Our target is inositol-phosphate phosphatase from a bony vertebrate, an enzyme that removes phosphate from inositol phosphates. The sequence used here may be just one domain of it.

Target sequence: MDMVQLEEEGIGYRDLSKALVLTEIGPKRDPATLKLFLSNMERLLHAKAHGVRVIGSSTLALCHLASGAADAYYQFGLHCWDLAAATVIIREAGGIVMDTSGGPLDLMSCRVVAAGTREMATLIARALQTINYGRDDEK

The binder is an antibody Fv with a heavy chain (HC) and a light chain (LC). Residues are numbered sequentially along each chain, not by an antibody scheme, and binder residues always carry their chain label.

Starting binder: VH: EVKLVESGGDLVKPGGSLKLSCAASGFDFEDIAMSWVRQTPDKRLEWVATILSGGGKTYYPDSVKGRFTISRDNAKNTLYLQIDSLKSEDTAIYFCARVELRYAFAYWGQGTSVTVSS VL: DIVMTQSPATLSVTPGDRVSLSCRASQTIRNFLHWYQQKSHESPRLLIKFASKLESGIPSRFSGSGSGSDFTLSINSVEPEDVGVYYCQNTVTRPLTFGGGTKLEIK

The predicted pose of the binder on its target:
């Protein structure tokens, strides 16, 4: 994904406007998965994110987002019970939660984007490459 | 462009009812929490209702609980406020507002005027 | 309910002045406070989120500070178009409550 693609879809060009983005590495640590993880950080920085931080706790990251200390959160490899918890935390705070594809959240997909606005969440989702962790309902 | 347009305000007698509408455009309405905020003649702002994305959860202050009902029709991109058992203190301009994180209201409509008078 | 008290009620200034508007909460609200501007015959406009985060499109002469129960909106060089009423908003808990407003006017 790049900014030219966003413009061509008629959405108007927007970058991440120096957003602080939070994420977690996830449970798979093989070289191919780590390469995808690092590639996603690079893609967000090229889209003008202020930074991408790994705190080491998805709960603390979501609290930072809910308090306005960060602008967005994404994760791959998050189980359905953690996805459900994230959804409650962010939606109760007036934020948005979606699938990393930009579509509706799928609790079994092991992936999520959350942000304070729909526009920020959409920009994050469009920048990301999927990291495949499978589905919780297919194991 | 985000746009919110309220309608349905009127002059009504105490005890009456009204249904206000807010037509939304320029964003994916179904994914966004929405609120109603009113401004009384003395220029005070008062939050009166919130409905979360997904349409299930609603919140009200005690001053209007049981008399006001917020609802949404995502197929029509429309937010509603049913206001029953109207009192003179409900006289206000009613704004619909798009909710952002921690209930920041970044987008407001122009408002619709409700006057409750004998 | 959390009561938000704004002072002064009215502030008359000369263009170019630095001004500060006060908002006090009846109990701690951390940084869950937003500031709005409302010009005559207009809807409120969000200026500042989370006490100090300037909203996109708002001039940099506006800034916010404070935490806990005492908050300040500052305009470092007032311009004629800044005339209006300024409101603070508690969002730490429901009900969401606004201050009574500070009217800013030009001498």
């Amino acid at each position: 994904m790049d900014m030219v693609q966003l413009e061509e879809e008629g959405i108007g060009y927007r970058d991440l406007s120096k957003a602080l983005v939070l994420t977690e590495i996830g449970p798979k640590r093989d070289p191919a998965t780590l390469k995808l993880f690092l590639s996603n950080m690079e893609r967000l920085l090229h889209a003008k994110a202020h930074g991408v931080r790994v705190i080491g706790s998805s709960t603390l990251a979501l609290c930072h987002l809910a308090s306005g200390a960060a602008d967005a959160y994404y994760q791959f490899g998050l189980h359905c019970w953690d996805l459900a918890a994230a959804t409650v935390i962010i939606r109760e705070a007036g934020g948005i939660v979606m699938d990393t594809s930009g579509g509706p959240l799928d609790l079994m997909s092991c992936r999520v984007v959350a942000a304070g606005t729909r526009e920020m969440a959409t920009l994050i989702a469009r920048a990301l490459q999927t990291i495949n962790y499978g589905r919780d309902d297919e194991k | 462009e985000v746009k919110l347009v309220e309608s349905g305000g009127d002059l009504v007698k105490p005890g009456g009812s009204l249904k206000l509408s807010c037509a939304a455009s320029g964003f994916d309405f179904e994914d966004i929490a929405m609120s109603w905020v009113r401004q009384t003649p003395d220029k005070r702002l008062e939050w009166v209702a919130t409905i979360l994305s997904g349409g299930g959860k609603t919140y009200y202050p005690d001053s209007v609980k049981g008399r006001f009902t917020i609802s949404r029709d995502n197929a029509k991109n429309t937010l509603y406020l049913q206001i029953d058992s109207l009192k003179s203190e409900d006289t206000a301009i009613y704004f619909c507002a798009r909710v952002e994180l921690r209930y920041a209201f970044a987008y407001w409509g122009q408002g619709t005027s409700v006057t409750v008078s004998s | 309910d959390i009561v938000m008290t704004q002072s002064p009620a009215t502030l008359s200034v000369t263009p170019g002045d630095r001004v500060s508007l006060s908002c006090r909460a009846s109990q701690t609200i951390r940084n869950f406070l937003h500031w709005y501007q409302q010009k005559s015959h207009e809807s409120p406009r969000l200026l500042i989120k989370f006490a100090s985060k300037l909203e996109s499109g708002i001039p940099s002469r506006f800034s916010g500070s404070g935490s806990g129960s005492d908050f300040t909106l500052s305009i470092n060089s007032v311009e004629p178009e800044d005339v209006g009423v300024y409101y603070c908003q508690n969002t730490v808990t429901r009900p969401l409550t606004f201050g009574g407003g500070t009217k800013l006017e030009i001498k």

The site on the target spans three neighbouring stretches: L65 to G68, R91 to V97, and G116 to E119. Each runs between helix and loop, and the middle one ends in a strand. Small alanines and glycines leave backbone accessible, while R91, E92, R118 and E119 supply charge.

Every structure and outcome here is a computed prediction, untested by experiment. We compare each mutant with the parent sequence, meaning the best design so far.

Suppose LC F50M is introduced into CDR-L2. What happens to binding?

Result: It is predicted to weaken. In the parent sequence, the ring of LC F50 rests against target S67 and G68, but with methionine the complex cannot be modelled with confidence. A slender, flexible side chain may settle less well on this shallow patch. We keep the parent sequence.

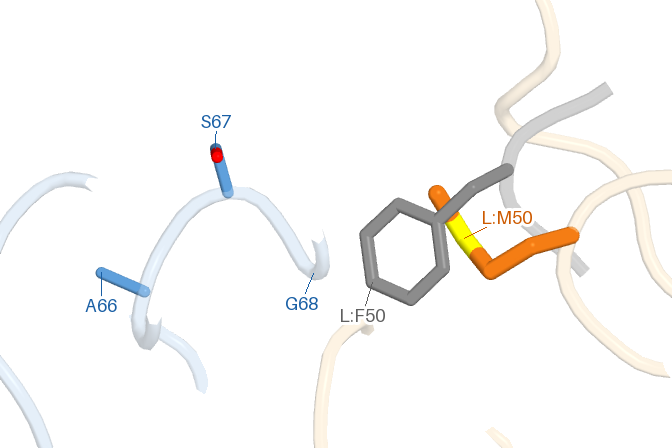
LC F50M beside target A66, S67 and G68, with the old side chain in gray, the new one in orange and the target's residues in blue. These views use one predicted model apiece and draw its polar contacts as dashes; some don't hold up in repeat predictions, and the text doesn't count them.

If LC R94G is adopted in CDR-L3, is it worth keeping?

Result: No, predicted binding declines. LC R94 only grazes target E92, and the mutant yields no reliable bound structure. Perhaps the positive charge helps near that glutamate even without close contact, or perhaps glycine loosens the loop. The arginine stays.

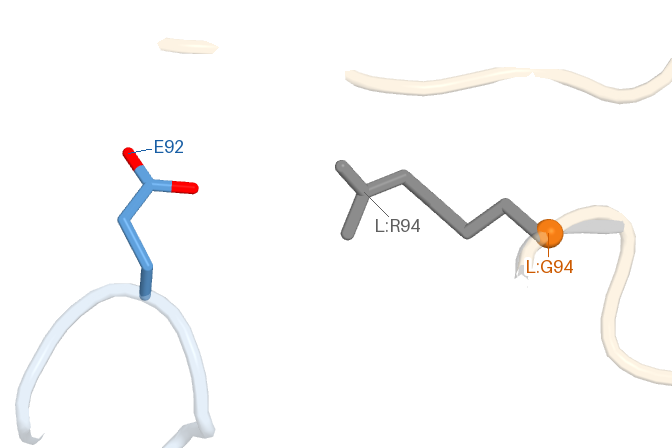
LC R94G near target E92.

What is the expected outcome of HC S53W, in CDR-H2?

Result: Probably diminished binding. HC S53 sits just within reach of target R91. Tryptophan can stack on arginine, yet here the prediction settles on no clear binding arrangement. The broad, rigid ring may be hard to fit at this spot, and we set the change aside.

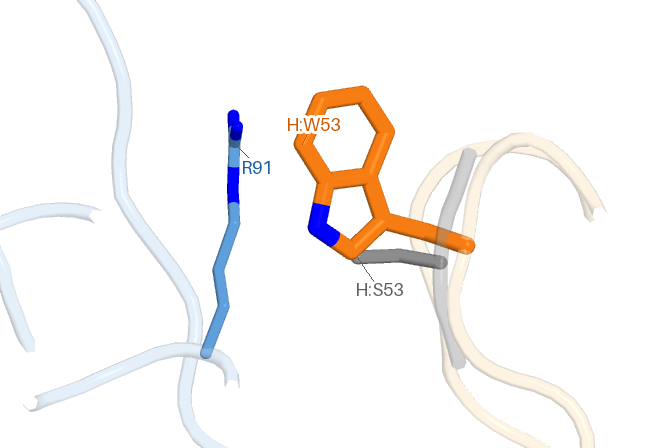
HC S53W near target R91.

Should we worry that HC L101W, in CDR-H3, might harm binding?

Result: Yes, binding is predicted to worsen. HC L101 nestles among target L65, A66, A93 and G116, and its backbone hydrogen-bonds to that of G116. With tryptophan, the placement of the antibody becomes uncertain. A plausible reading is that this small hydrophobic hollow suits leucine better than a double ring, so leucine stays.

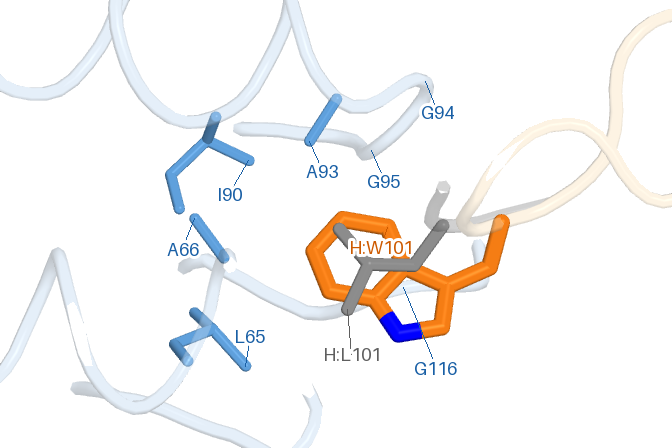
HC L101W among target L65, A66, I90, A93 and G116.

Suppose we make HC F29V in CDR-H1. How does binding respond?

Result: It is predicted to improve greatly. Neither residue at this position makes a lasting contact with the target. Elsewhere, HC L52 gains packing against target E92, while HC D28 loses its salt bridge to target R118. These contacts do not explain so large a gain, though the smaller side chain may let the loops settle differently. This mutant becomes the parent sequence.

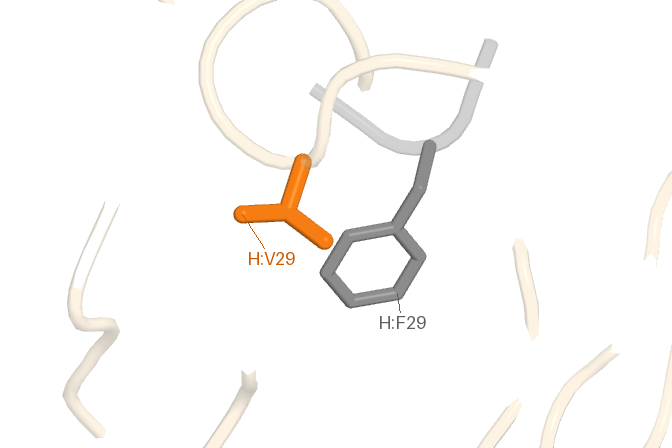
HC F29V, with no target residue close enough to be drawn.

If HC L101Q and HC Y103R are adopted together, are they worth keeping?

Result: No, predicted binding falls sharply. In the parent sequence, HC L101 fills its hollow and makes backbone hydrogen bonds to target G94 and G116. HC Y103 lies against target A93 and hydrogen-bonds to the backbone of E92. The mutant has no dependable modelled complex. Putting polar and charged groups against these nonpolar surfaces is probably costly, but we cannot divide the blame, and neither change is kept.

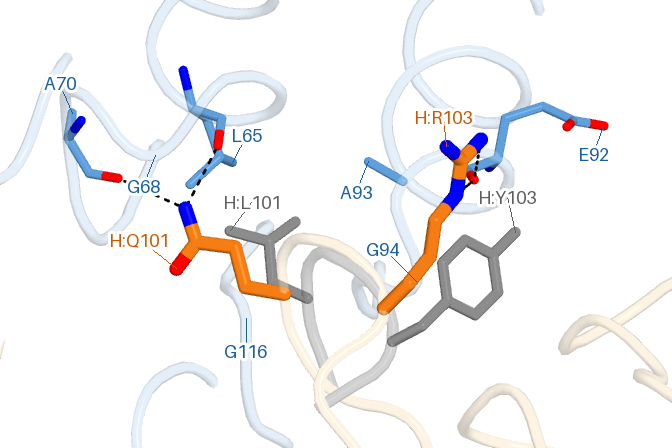
HC L101Q and HC Y103R near target L65, E92, A93, G94 and G116.

What should we expect from HC Y103H combined with LC F32M, in CDR-L1?

Result: Probably weaker binding. Histidine preserves both the hydrogen bond to the target E92 backbone and the packing on A93, and methionine still touches target S67 as LC F32 did. HC D31, HC Y59 and HC R102 even gain packing on target R118, E92 and A66, respectively, and HC E100 no longer sits close to the like charge of target E119. The contacts therefore do not account for the decline, and either change could be responsible. The parent sequence stands.

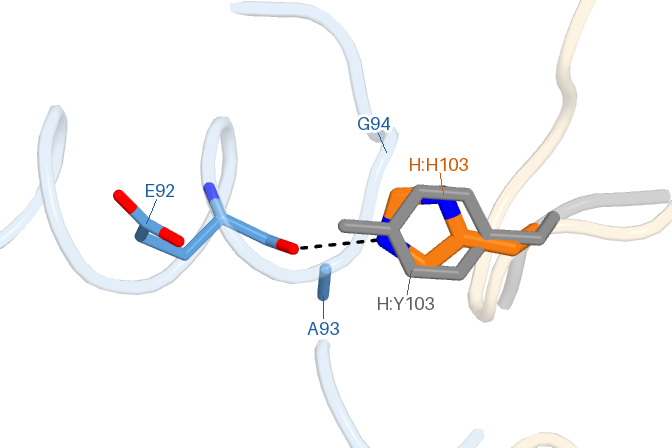
HC Y103H beside target E92, A93 and G94.

Is there reason to fear that HC I32V, in CDR-H1, will spoil binding?

Result: No, it is predicted to enhance it. Valine is one carbon smaller than isoleucine, yet it retains the contacts with target I96 and R118. Next door, HC D31 gains packing against R118. Trimming the side chain may let the loop sit more snugly around that arginine. We carry HC I32V forward.

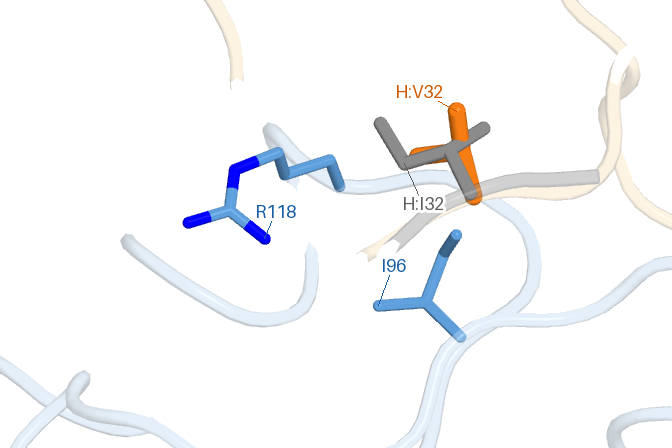
HC I32V beside target I96 and R118.

Suppose HC Y103S is introduced on its own. What becomes of binding?

Result: It would probably weaken a great deal. Tyrosine covers target A93 and reaches the backbone of E92, whereas the serine mutant gives no trustworthy bound arrangement. Serine also has a hydroxyl, but it lacks the ring that both buries surface and holds that hydroxyl far from the loop, which may be why it cannot stand in. We retain tyrosine.

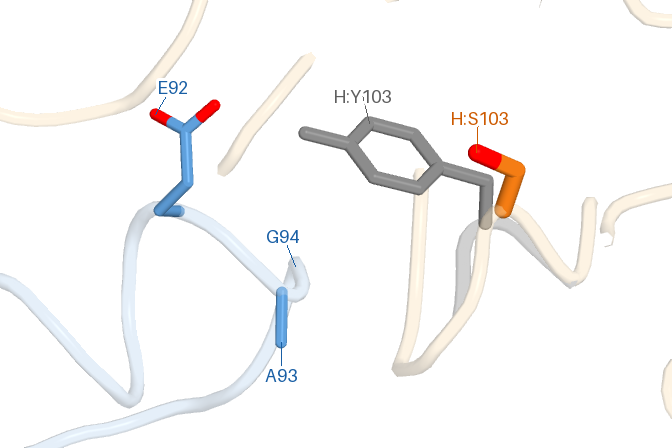
HC Y103S beside target E92, A93 and G94.

If we pair HC G54Q, in CDR-H2, with HC L101W, is the pair worth keeping?

Result: No, computed binding is far poorer. Glutamine packs against target R91, which glycine hardly reaches. Tryptophan still touches target L65, A93 and G116 and extends to I90, G95 and A115, but the contact with A66 and the backbone hydrogen bonds to G94 and G116 disappear. HC V32 also loses target I96, and HC Y103 loses its packing on A93.

Since HC L101W was unfavorable alone, it is the likelier cause, perhaps by wedging the loop out of position. Notice that touching more residues need not mean a better fit. We discard the pair.

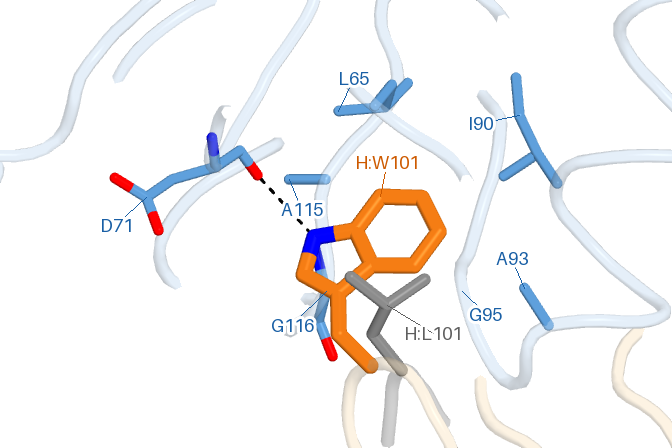
HC L101W among target L65, I90, A93, G95, A115 and G116.

What outcome is expected from HC S53Q together with LC F50L?

Result: Probably improved binding. In the current parent sequence, HC S53 hydrogen-bonds to target R91. Glutamine keeps that bond, packs on R91 and I96, and adds a hydrogen bond to the backbone of V97. Its flexible arm and polar tip seem suited to reaching the strand, in a way that tryptophan's ring may not be.

Leucine at LC 50 maintains the contact with target G68, while HC R102 and HC Y103 gain packing on target S67 and G94, respectively. The new glutamine contacts are suggestive, but neither change is tested alone, so the credit belongs to the pair. Both enter the parent sequence.

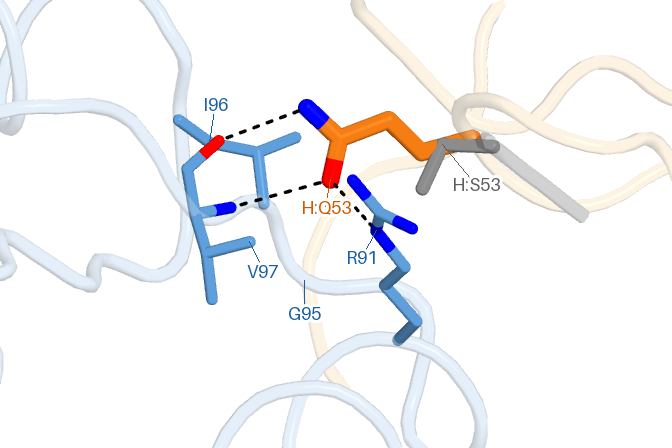
HC S53Q beside target R91, G95, I96 and V97.

Should we be concerned that HC L101A with HC Y103F might damage binding?

Result: Yes, binding is predicted to be much worse. Alanine keeps the packing and backbone hydrogen bond with target G116 but no longer reaches L65, A66 or A93. Phenylalanine lies against target E92, A93 and G94, but without a hydroxyl it loses the hydrogen bond to the E92 backbone. An underfilled hollow and a missing polar anchor could each contribute. We keep neither change.

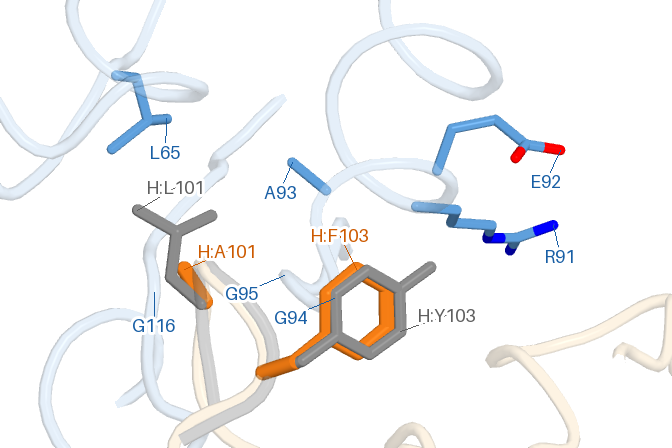
HC L101A and HC Y103F near target L65, E92, A93, G94 and G116.

Suppose HC G54Q is made by itself. What happens to binding?

Result: Probably little change at all. Where glycine only brushes target R91, glutamine forms a hydrogen bond to it. That bond may do little more than replace bonds to water. This outcome also supports the inference that tryptophan drove the loss in the earlier pairing. With no clear gain, the parent sequence stays.

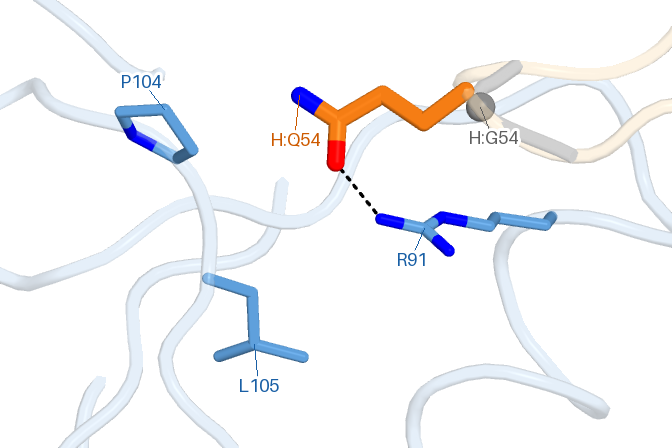
HC G54Q near target R91, P104 and L105.

If HC D31F in CDR-H1 and HC Y107G in CDR-H3 are adopted, are they worth keeping?

Result: No, predicted binding drops. Phenylalanine packs on target P104 and R118 but cannot make the aspartate's salt bridge to R118. Glycine gives up the tyrosine's faint contact with target E119. Meanwhile HC D28 regains its bridge to R118, HC Y103 packs on target E92, and HC E100 is no longer close to E119, yet these shifts evidently do not compensate. The lost charge pair or a looser CDR-H3 could be responsible, and both changes are dropped.

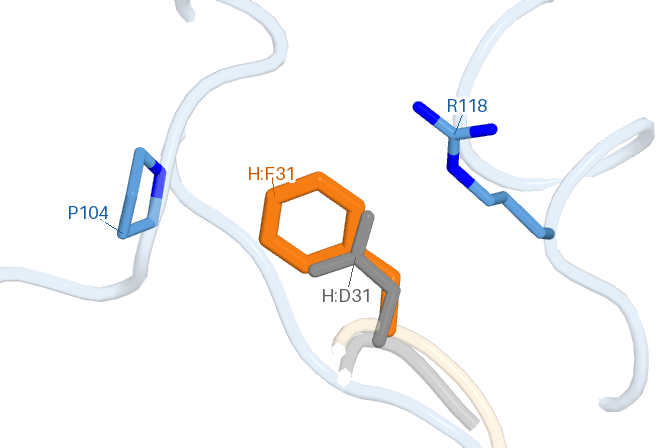
HC D31F beside target P104 and R118.

The best design overall carries HC F29V, HC I32V, HC S53Q and LC F50L. It is predicted to bind far better than the starting binder, and its interface is modelled with confidence.

Final binder: VH: EVKLVESGGDLVKPGGSLKLSCAASGFDVEDVAMSWVRQTPDKRLEWVATILQGGGKTYYPDSVKGRFTISRDNAKNTLYLQIDSLKSEDTAIYFCARVELRYAFAYWGQGTSVTVSS VL: DIVMTQSPATLSVTPGDRVSLSCRASQTIRNFLHWYQQKSHESPRLLIKLASKLESGIPSRFSGSGSGSDFTLSINSVEPEDVGVYYCQNTVTRPLTFGGGTKLEIK

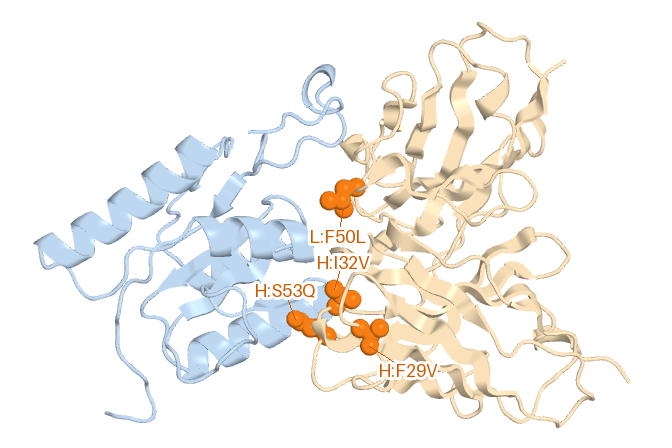
The final complex, with the target in pale blue, the binder in pale orange and the side chains that differ from the start as orange spheres.

So what does this target want? At the centre, the predictions favor leucine at HC 101, filling the hollow of target L65, A66, A93 and G116, and tyrosine at HC 103, covering target A93 and G94 while bonding to the E92 backbone. Backbone hydrogen bonds from HC L101 to target G116 and from HC R102 to target A93 secure this loop.

Around it, the favored design matches charges: HC D31 with target R118, HC R98 with target E119, and HC K57 and LC R94 with target E92. Only LC R94 among these is tested alone. The predictions also favor compact valines at HC 29 and HC 32, and the combination of glutamine at HC 53, reaching target R91 and the strand, with leucine at LC 50 against target G68. LC F32 covers target S67 alongside it.

They argue against tryptophan at HC 53 or HC 101, serine at HC 103, methionine at LC 50 and glycine at LC 94. Every mutant that replaces HC L101 or HC Y103 is predicted to bind less well, so these are the positions to preserve first.